The target is cytochrome c class I from a Crocinitomicaceae bacterium.

Target sequence: MMEQKMKMWTKQLPILNPYLMKISLPLFFLAIISFMNGCGDSNRDYGSELYTKHCSNCHGIEGQGLQDLYPPLKGADYLIENQGDLACQILYGMNGEIVVNGKAFNQAMPSIPHLSDVDLTNIINYISKNIEPSVKPVTLREVKNRIYDCK

Starting minibinder: SRERLREYIEALIRPVAFYEEDEREYRRSLRRGGPSEEARALRQDLEYEAAIIEPIYTKVIEEAAAL

In silico complex, binder last:
Amino acid sequence: MMEQKMKMWTKQLPILNPYLMKISLPLFFLAIISFMNGCGDSNRDYGSELYTKHCSNCHGIEGQGLQDLYPPLKGADYLIENQGDLACQILYGMNGEIVVNGKAFNQAMPSIPHLSDVDLTNIINYISKNIEPSVKPVTLREVKNRIYDCK
Amino acid sequence: SRERLREYIEALIRPVAFYEEDEREYRRSLRRGGPSEEARALRQDLEYEAAIIEPIYTKVIEEAAAL
């Protein structure tokens, strides 16, 4: 059921012609080289990569959320007040209505059960440093203790 | 509004790209010998990406219809 739905909309969304991709690829690389002058920072950490891959699709690169569908992380009263639950929420997901900054959100947050305790530690500390400073940094030991008692 | 519609459309770009890449890798892993830990992990990634994409796509349709 979900697999059939996903194949139907993927066929309609991107109609990419592989032949056109082959022809335009060298020009695309030339344009990329021109833009990469501003992206030479080699200090990216593992937490940034994990946040970008697992969190930013819903919560945004800056933690701003998405309209009334996905709540913000930046400035989010729910996150700040419930930060002790964050590791469990990432690992097992969230269901049900919550209120964030006075606005109701009822879209389920899916679980990401393959994330390790090290991954969770890096994600939470990235959020603490770069998205919402009111979230306290965590140690690996704290994360291990918190996910042991989830649910 | 057109601004809300644009924001929802932009939010689809990355998860759709991840889904298409993972689908190709999943099909490739099945050719190598059927169910494996790699194939199982890719299936979980596809389910995760679908859970992100479907609600956003629904909002795109709703906002487009309201214009």

The structures and outcomes described here all come from a predictive model, and nothing was measured.

The first mutant, R14L/I52H, ranks worse than the starting design, which remains the baseline. On binder helix 1, R14 only grazes the target, and leucine makes no lasting contact. On helix 2, histidine trades I52's contact with target C58 for one with Y70 and hydrogen bonds to the N57 backbone. The binder moves, and its Y48 loses target H54 and P110, which may outweigh the new bond.

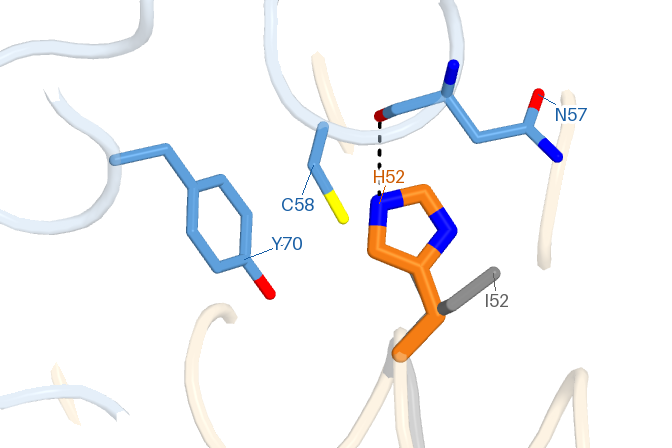
I52H beside target N57, C58 and Y70, with the old binder overlaid on the new pose, the old side chain gray, the new one orange and target residues blue. Each close-up shows one of several predicted models, with close polar atoms joined by dashes; the text goes by what most predictions agree on, which may be fewer bonds.

Y19R/K59I is predicted to impair binding. Neither residue at binder position 19 holds a contact. Isoleucine at 59 still rests against target L69 but has no charge to pair with D68, and binder Y8 loses its hydrogen bond to that aspartate too. Leaving D68 with fewer partners plausibly costs more than the contacts gained elsewhere repay.

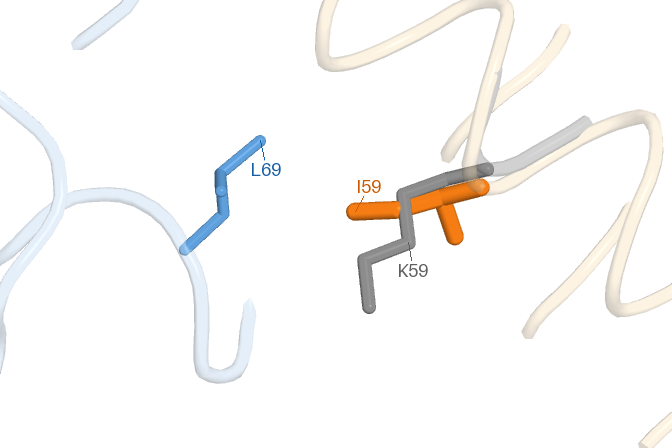
K59I near target L69, with the old binder overlaid on the new pose.

Y8Q/A11G ranks far worse, and the model can no longer place the binder reliably. In the baseline, Y8 lies across target L66, Q67 and L69 and hydrogen bonds to D68, while A11 meets L66. The changes strip nonpolar surface from this patch, and glycine tends to destabilize helices, so either could be responsible.

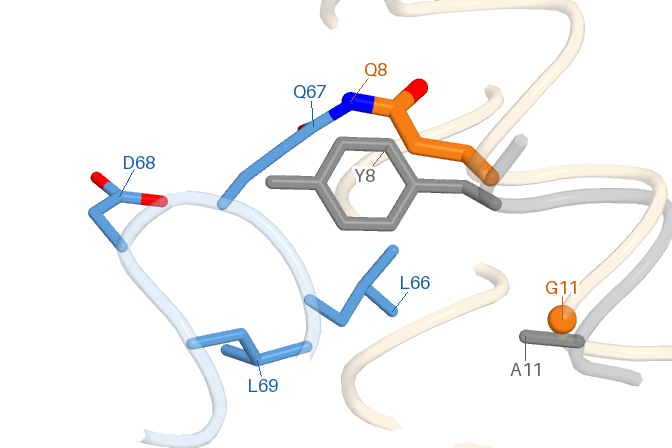
Y8Q and A11G with target L66, Q67, D68 and L69.

Y8F/Y48H leaves the ranking about where it was, and the baseline stands. Phenylalanine gives up the bond to target D68 but still covers L66, Q67 and L69, suggesting that the ring matters more than the hydroxyl. In a shifted pose, histidine at 48 keeps target P110 while losing I112 and the bond to the H54 backbone. The contacts do not show why these losses are tolerated.

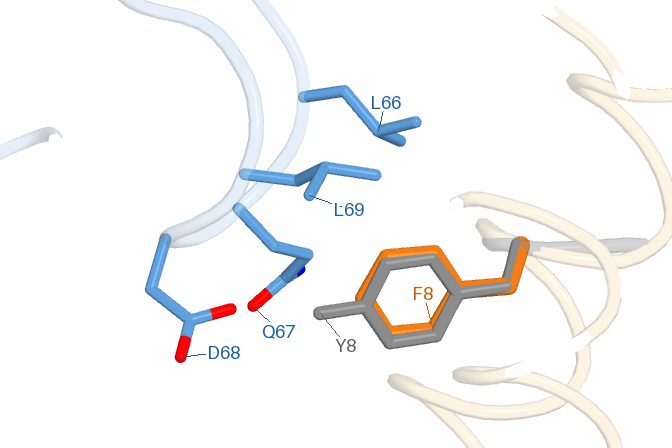
Y8F with target L66, Q67, D68 and L69, the old binder overlaid on the new pose.

G33N/E49R is predicted to improve binding and becomes the baseline. Binder position 33 stays clear of the target. E49 has no steady partner, whereas arginine hydrogen bonds to the backbone of target K53, despite bringing like charges close. As the binder resettles, its A41 and Q44 engage target H114 and its Y48 reaches S111. These additions probably help, though the two changes cannot be credited separately.

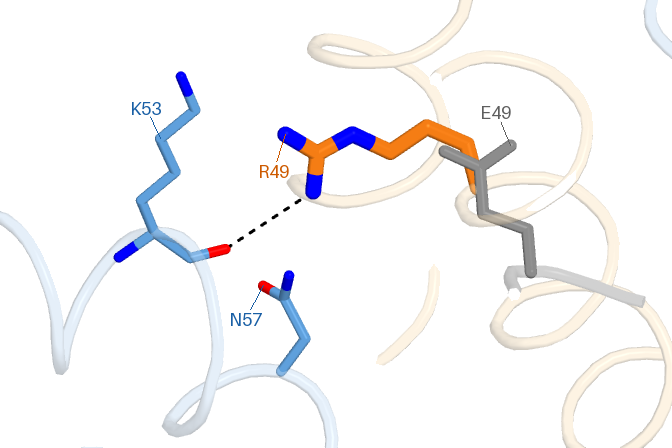
E49R with target K53 and N57.

With R4M/E54D, predicted binding is essentially unchanged, and neither change is kept. Methionine stays against target Q67 but forfeits R4's hydrogen bond there and its salt bridge to D68. Binder E54 merely leans on target K5 and W9, while the shorter aspartate forms a salt bridge with K5 and a hydrogen bond with W9. Gains and losses may cancel in the altered pose.

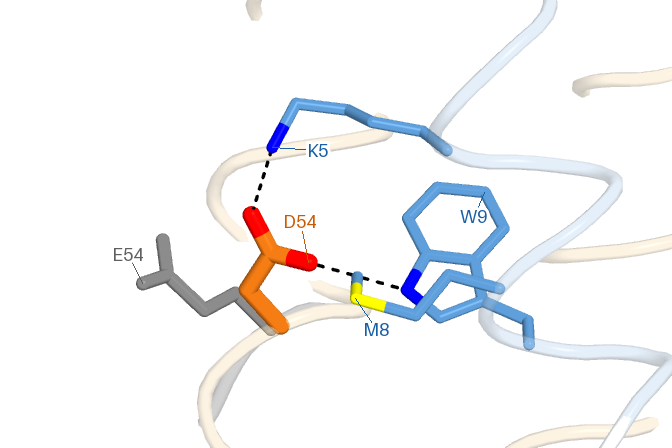
E54D with target K5, M8 and W9, the old binder overlaid on the new pose.

The mutant Y48Q/Y57F ranks worse. Binder Y48 spans the target loop from P110 to P113 and bonds to the H54 backbone, and glutamine keeps none of this. Phenylalanine at 57 loses the tyrosine's contact with target W9, and binder A41, Q44 and D45 let go of target H114. A flexible amide seems a poor substitute for a flat ring against this proline-rich loop.

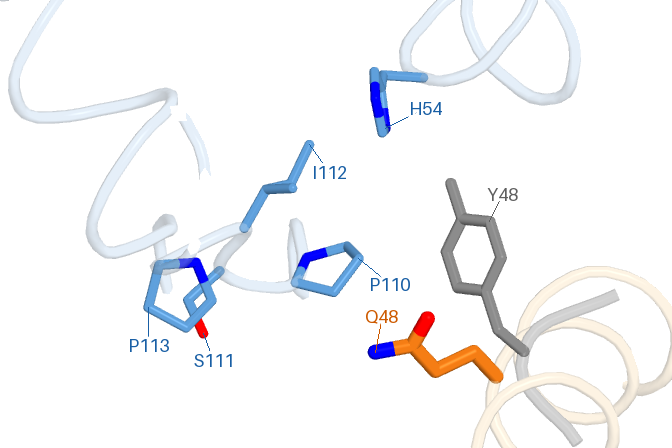
Y48Q with target H54, P110, S111, I112 and P113.

R4N/E7Y is predicted to impair binding severely. Binder R4 and E7 both hydrogen bond to target Q67, and R4 also pairs with D68. The short asparagine only brushes Q67, and tyrosine lies against it without bonding. Since R4M/E54D tolerates losing the arginine, the likely trouble is losing the bonds from both positions together, or accommodating the bulky tyrosine.

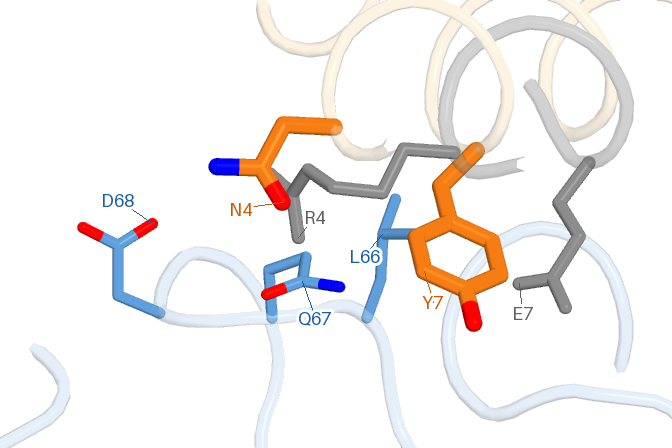
E7Y and R4N with target L66, Q67 and D68.

R4F/E54K also ranks below the baseline. Like methionine, phenylalanine touches target Q67 without making R4's polar interactions. This time position 54 offers no compensation: lysine loses target K5 and W9, perhaps because K5 repels it. The binder also shifts and loses contacts with target H114.

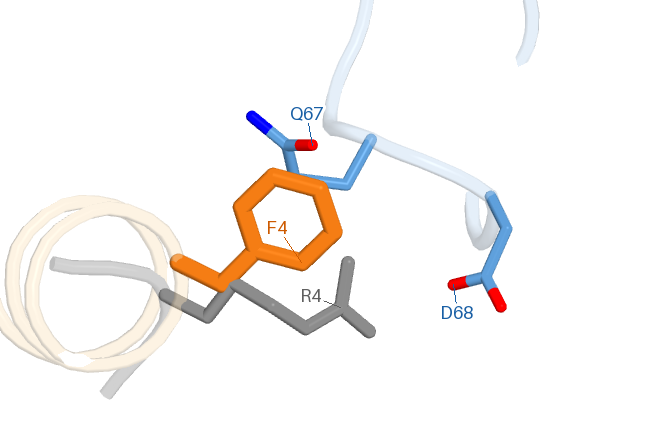
R4F with target Q67 and D68.

For Y48I/Y57R, the prediction is impaired binding. Isoleucine retains target I112 but not the rest of the loop or the H54 backbone, and arginine at 57 abandons target W9. In the new pose, binder Y8 also slips off target L69. Nonpolar character at 48 may not be enough without a ring's breadth.

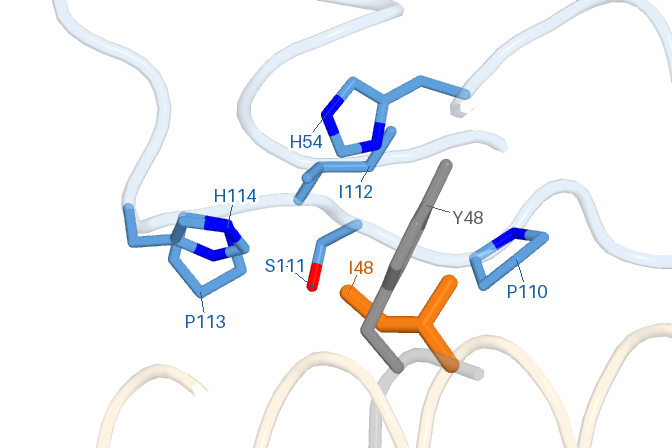
Y48I with target H54, P110, S111, I112, P113 and H114.

P15T/P55A ranks better and is carried forward as the baseline. Threonine meets target N57 as P15 does, and alanine only skims L69, Y70 and Q107, where P55 sits firmly against L69 and Q107. The benefit appears indirect. Replacing prolines can change a helix's shape, and the binder repositions so that its F18 meets target T52 and its D22 and E25 form salt bridges with target K53.

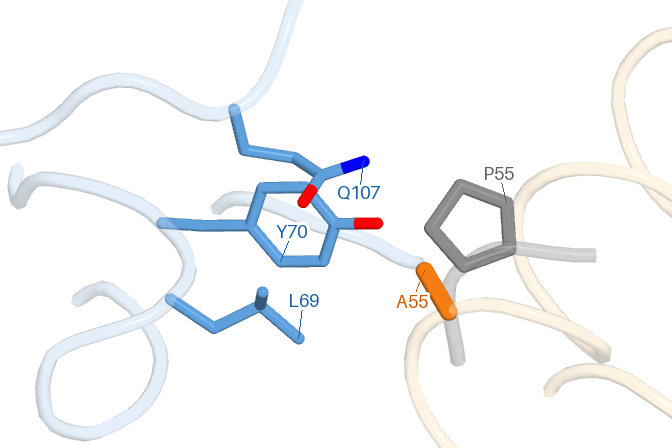
P55A with target L69, Y70 and Q107.

I13F/V16I makes no appreciable difference to the ranking and is set aside. Neither original side chain on helix 1 holds the target, and the larger replacements only graze target L16. Extra bulk at the edge of the interface probably buries too little surface to matter.

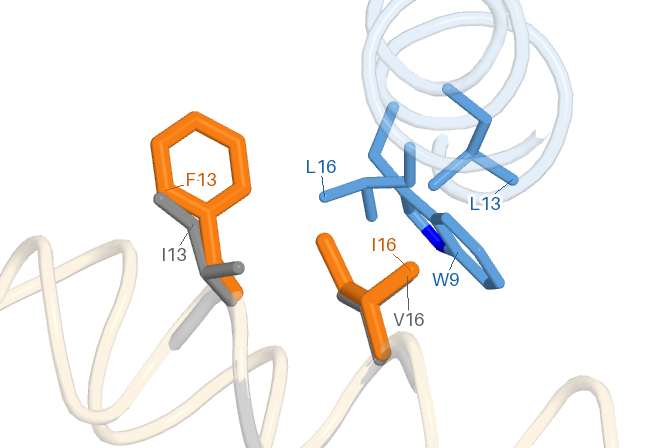
I13F and V16I with target W9, L13 and L16, the old binder overlaid on the new pose.

A41L/D45E is predicted to impair binding. Leucine adds target P113 to the H114 contact that A41 makes. The longer glutamate at 45 switches its hydrogen bond from target H114 to H54, and binder R49 loses a bond to target N57. Side-chain length may matter at 45, although the leucine could also be at fault.

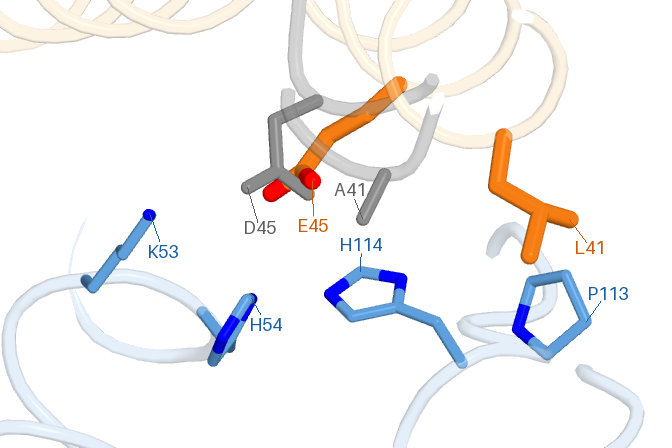
D45E and A41L with target K53, H54, P113 and H114.

I13R/A51P ranks better, so it takes over as the baseline. Neither position has a steady target contact before or after, so direct contacts do not explain the gain. Proline may bend helix 2. The binder does move: its F18 now lies against target K53 and N57 and its Y48 hydrogen bonds to H54 itself, while the bonds from binder E25 to K53 and binder R49 to N57 disappear.

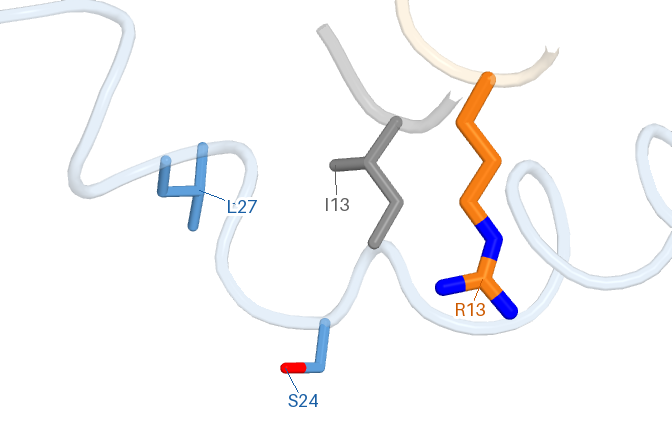
I13R with target S24 and L27.

R43L/D45N ranks level with the baseline and is not retained. Binder position 43 stays off the target. Asparagine, about the size of aspartate, preserves the hydrogen bond from 45 to target H114. Together with the glutamate result, this suggests that reach matters more here than charge.

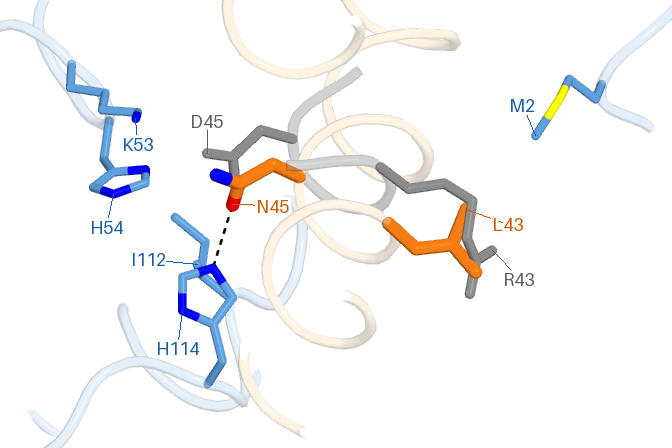
D45N and R43L with target M2, K53, H54, I112 and H114.

Y19T/Y48F comes out worse in the ranking. In this baseline, binder Y19 touches target W9, a contact that the small threonine loses. Phenylalanine at 48 keeps target P110 and I112 but lacks the hydroxyl to bond with H54, and binder F18 leaves target N57 as the pose adjusts. The hydroxyl may be useful, but the loss at 19 clouds the comparison.

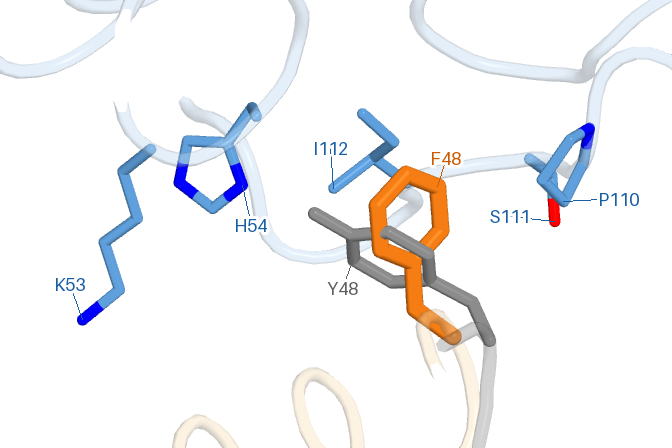
Y48F with target K53, H54, P110, S111 and I112.

The model expects E7Q/A41R to impair binding. Glutamine still hydrogen bonds to target Q67 and arginine still touches H114, so the changed residues' own contacts do not account for the drop. The cost may lie elsewhere, as binder F18 loses target N57 and binder Y48 moves its bond to the H54 backbone.

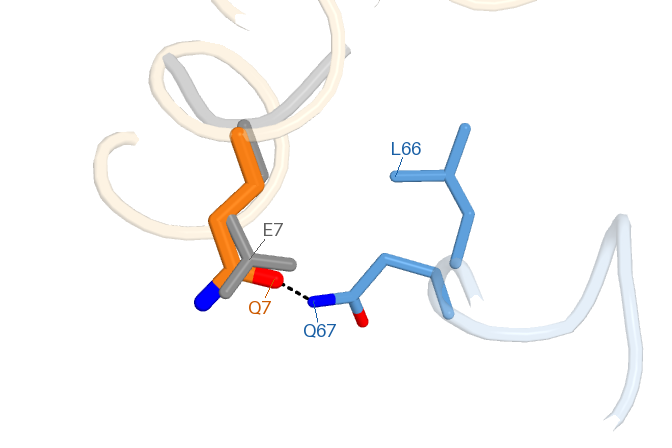
E7Q with target L66 and Q67.

Y48T/I56V ranks worse. Threonine reaches target P110 but neither I112 nor H54. Valine only brushes target L66, L69 and Y70, where I56 fits against L66 and Y70. Both smaller side chains probably leave gaps, and binder F18 loses target K53 in the shifted pose, despite a new bond from binder T15 to target N57.

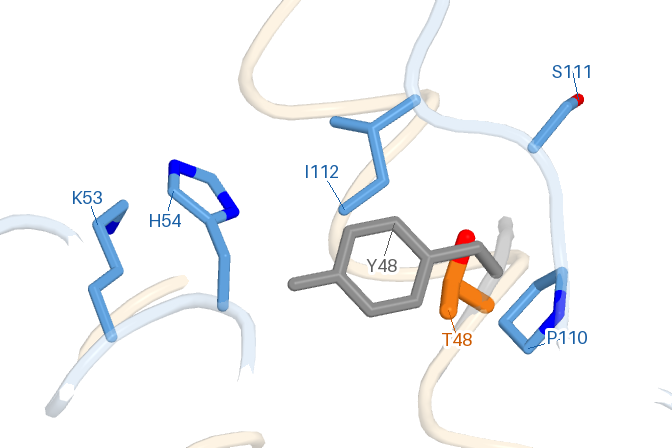
Y48T with target K53, H54, P110, S111 and I112.

The best design overall combines G33N/E49R, P15T/P55A and I13R/A51P. It ranks far better than the start, and its predicted interface is confident.

Final sequence: SRERLREYIEALRRTVAFYEEDEREYRRSLRRNGPSEEARALRQDLEYRAPIIEAIYTKVIEEAAAL

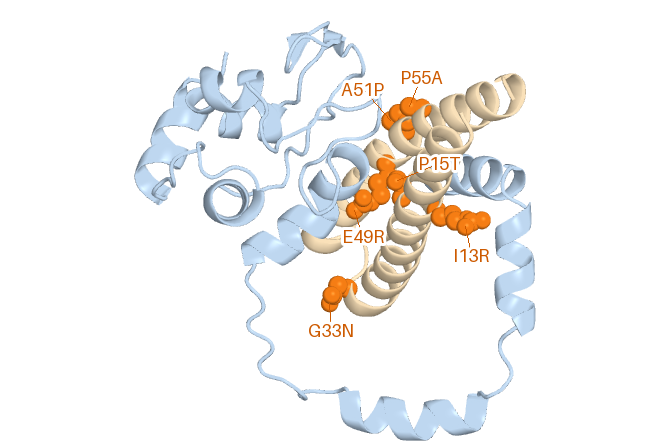
The final complex, with the target pale blue, the binder pale orange and side chains that differ from the start as orange spheres.

The predictions favor a binder that holds three regions of this target. The loop from L66 to Y70 suits an aromatic ring at binder position 8, alanine at 11 and isoleucine at 56, with E7 bonding to target Q67 and K59 pairing with target D68. The target helix from T52 to C58 suits nonpolar contact from binder F18 and I52, an acid at 22 opposite K53, and backbone hydrogen bonds from arginines at 14 and 49. The target loop from P110 to H114 favors tyrosine at binder position 48, which also reaches target H54, along with a short hydrogen-bonding side chain at 45 and alanine at 41.

The model disfavors mutants that strip positions 8 and 11 together, remove the polar bonds from both 4 and 7, enlarge 41, or take the aromatic ring from 48, where only histidine appears in a tolerated mutant. Because every change is tested in a pair, these preferences are inferences. Each predicted improvement comes with a repositioned binder, so changes that alter how the helices sit deserve as much attention as those that touch the target.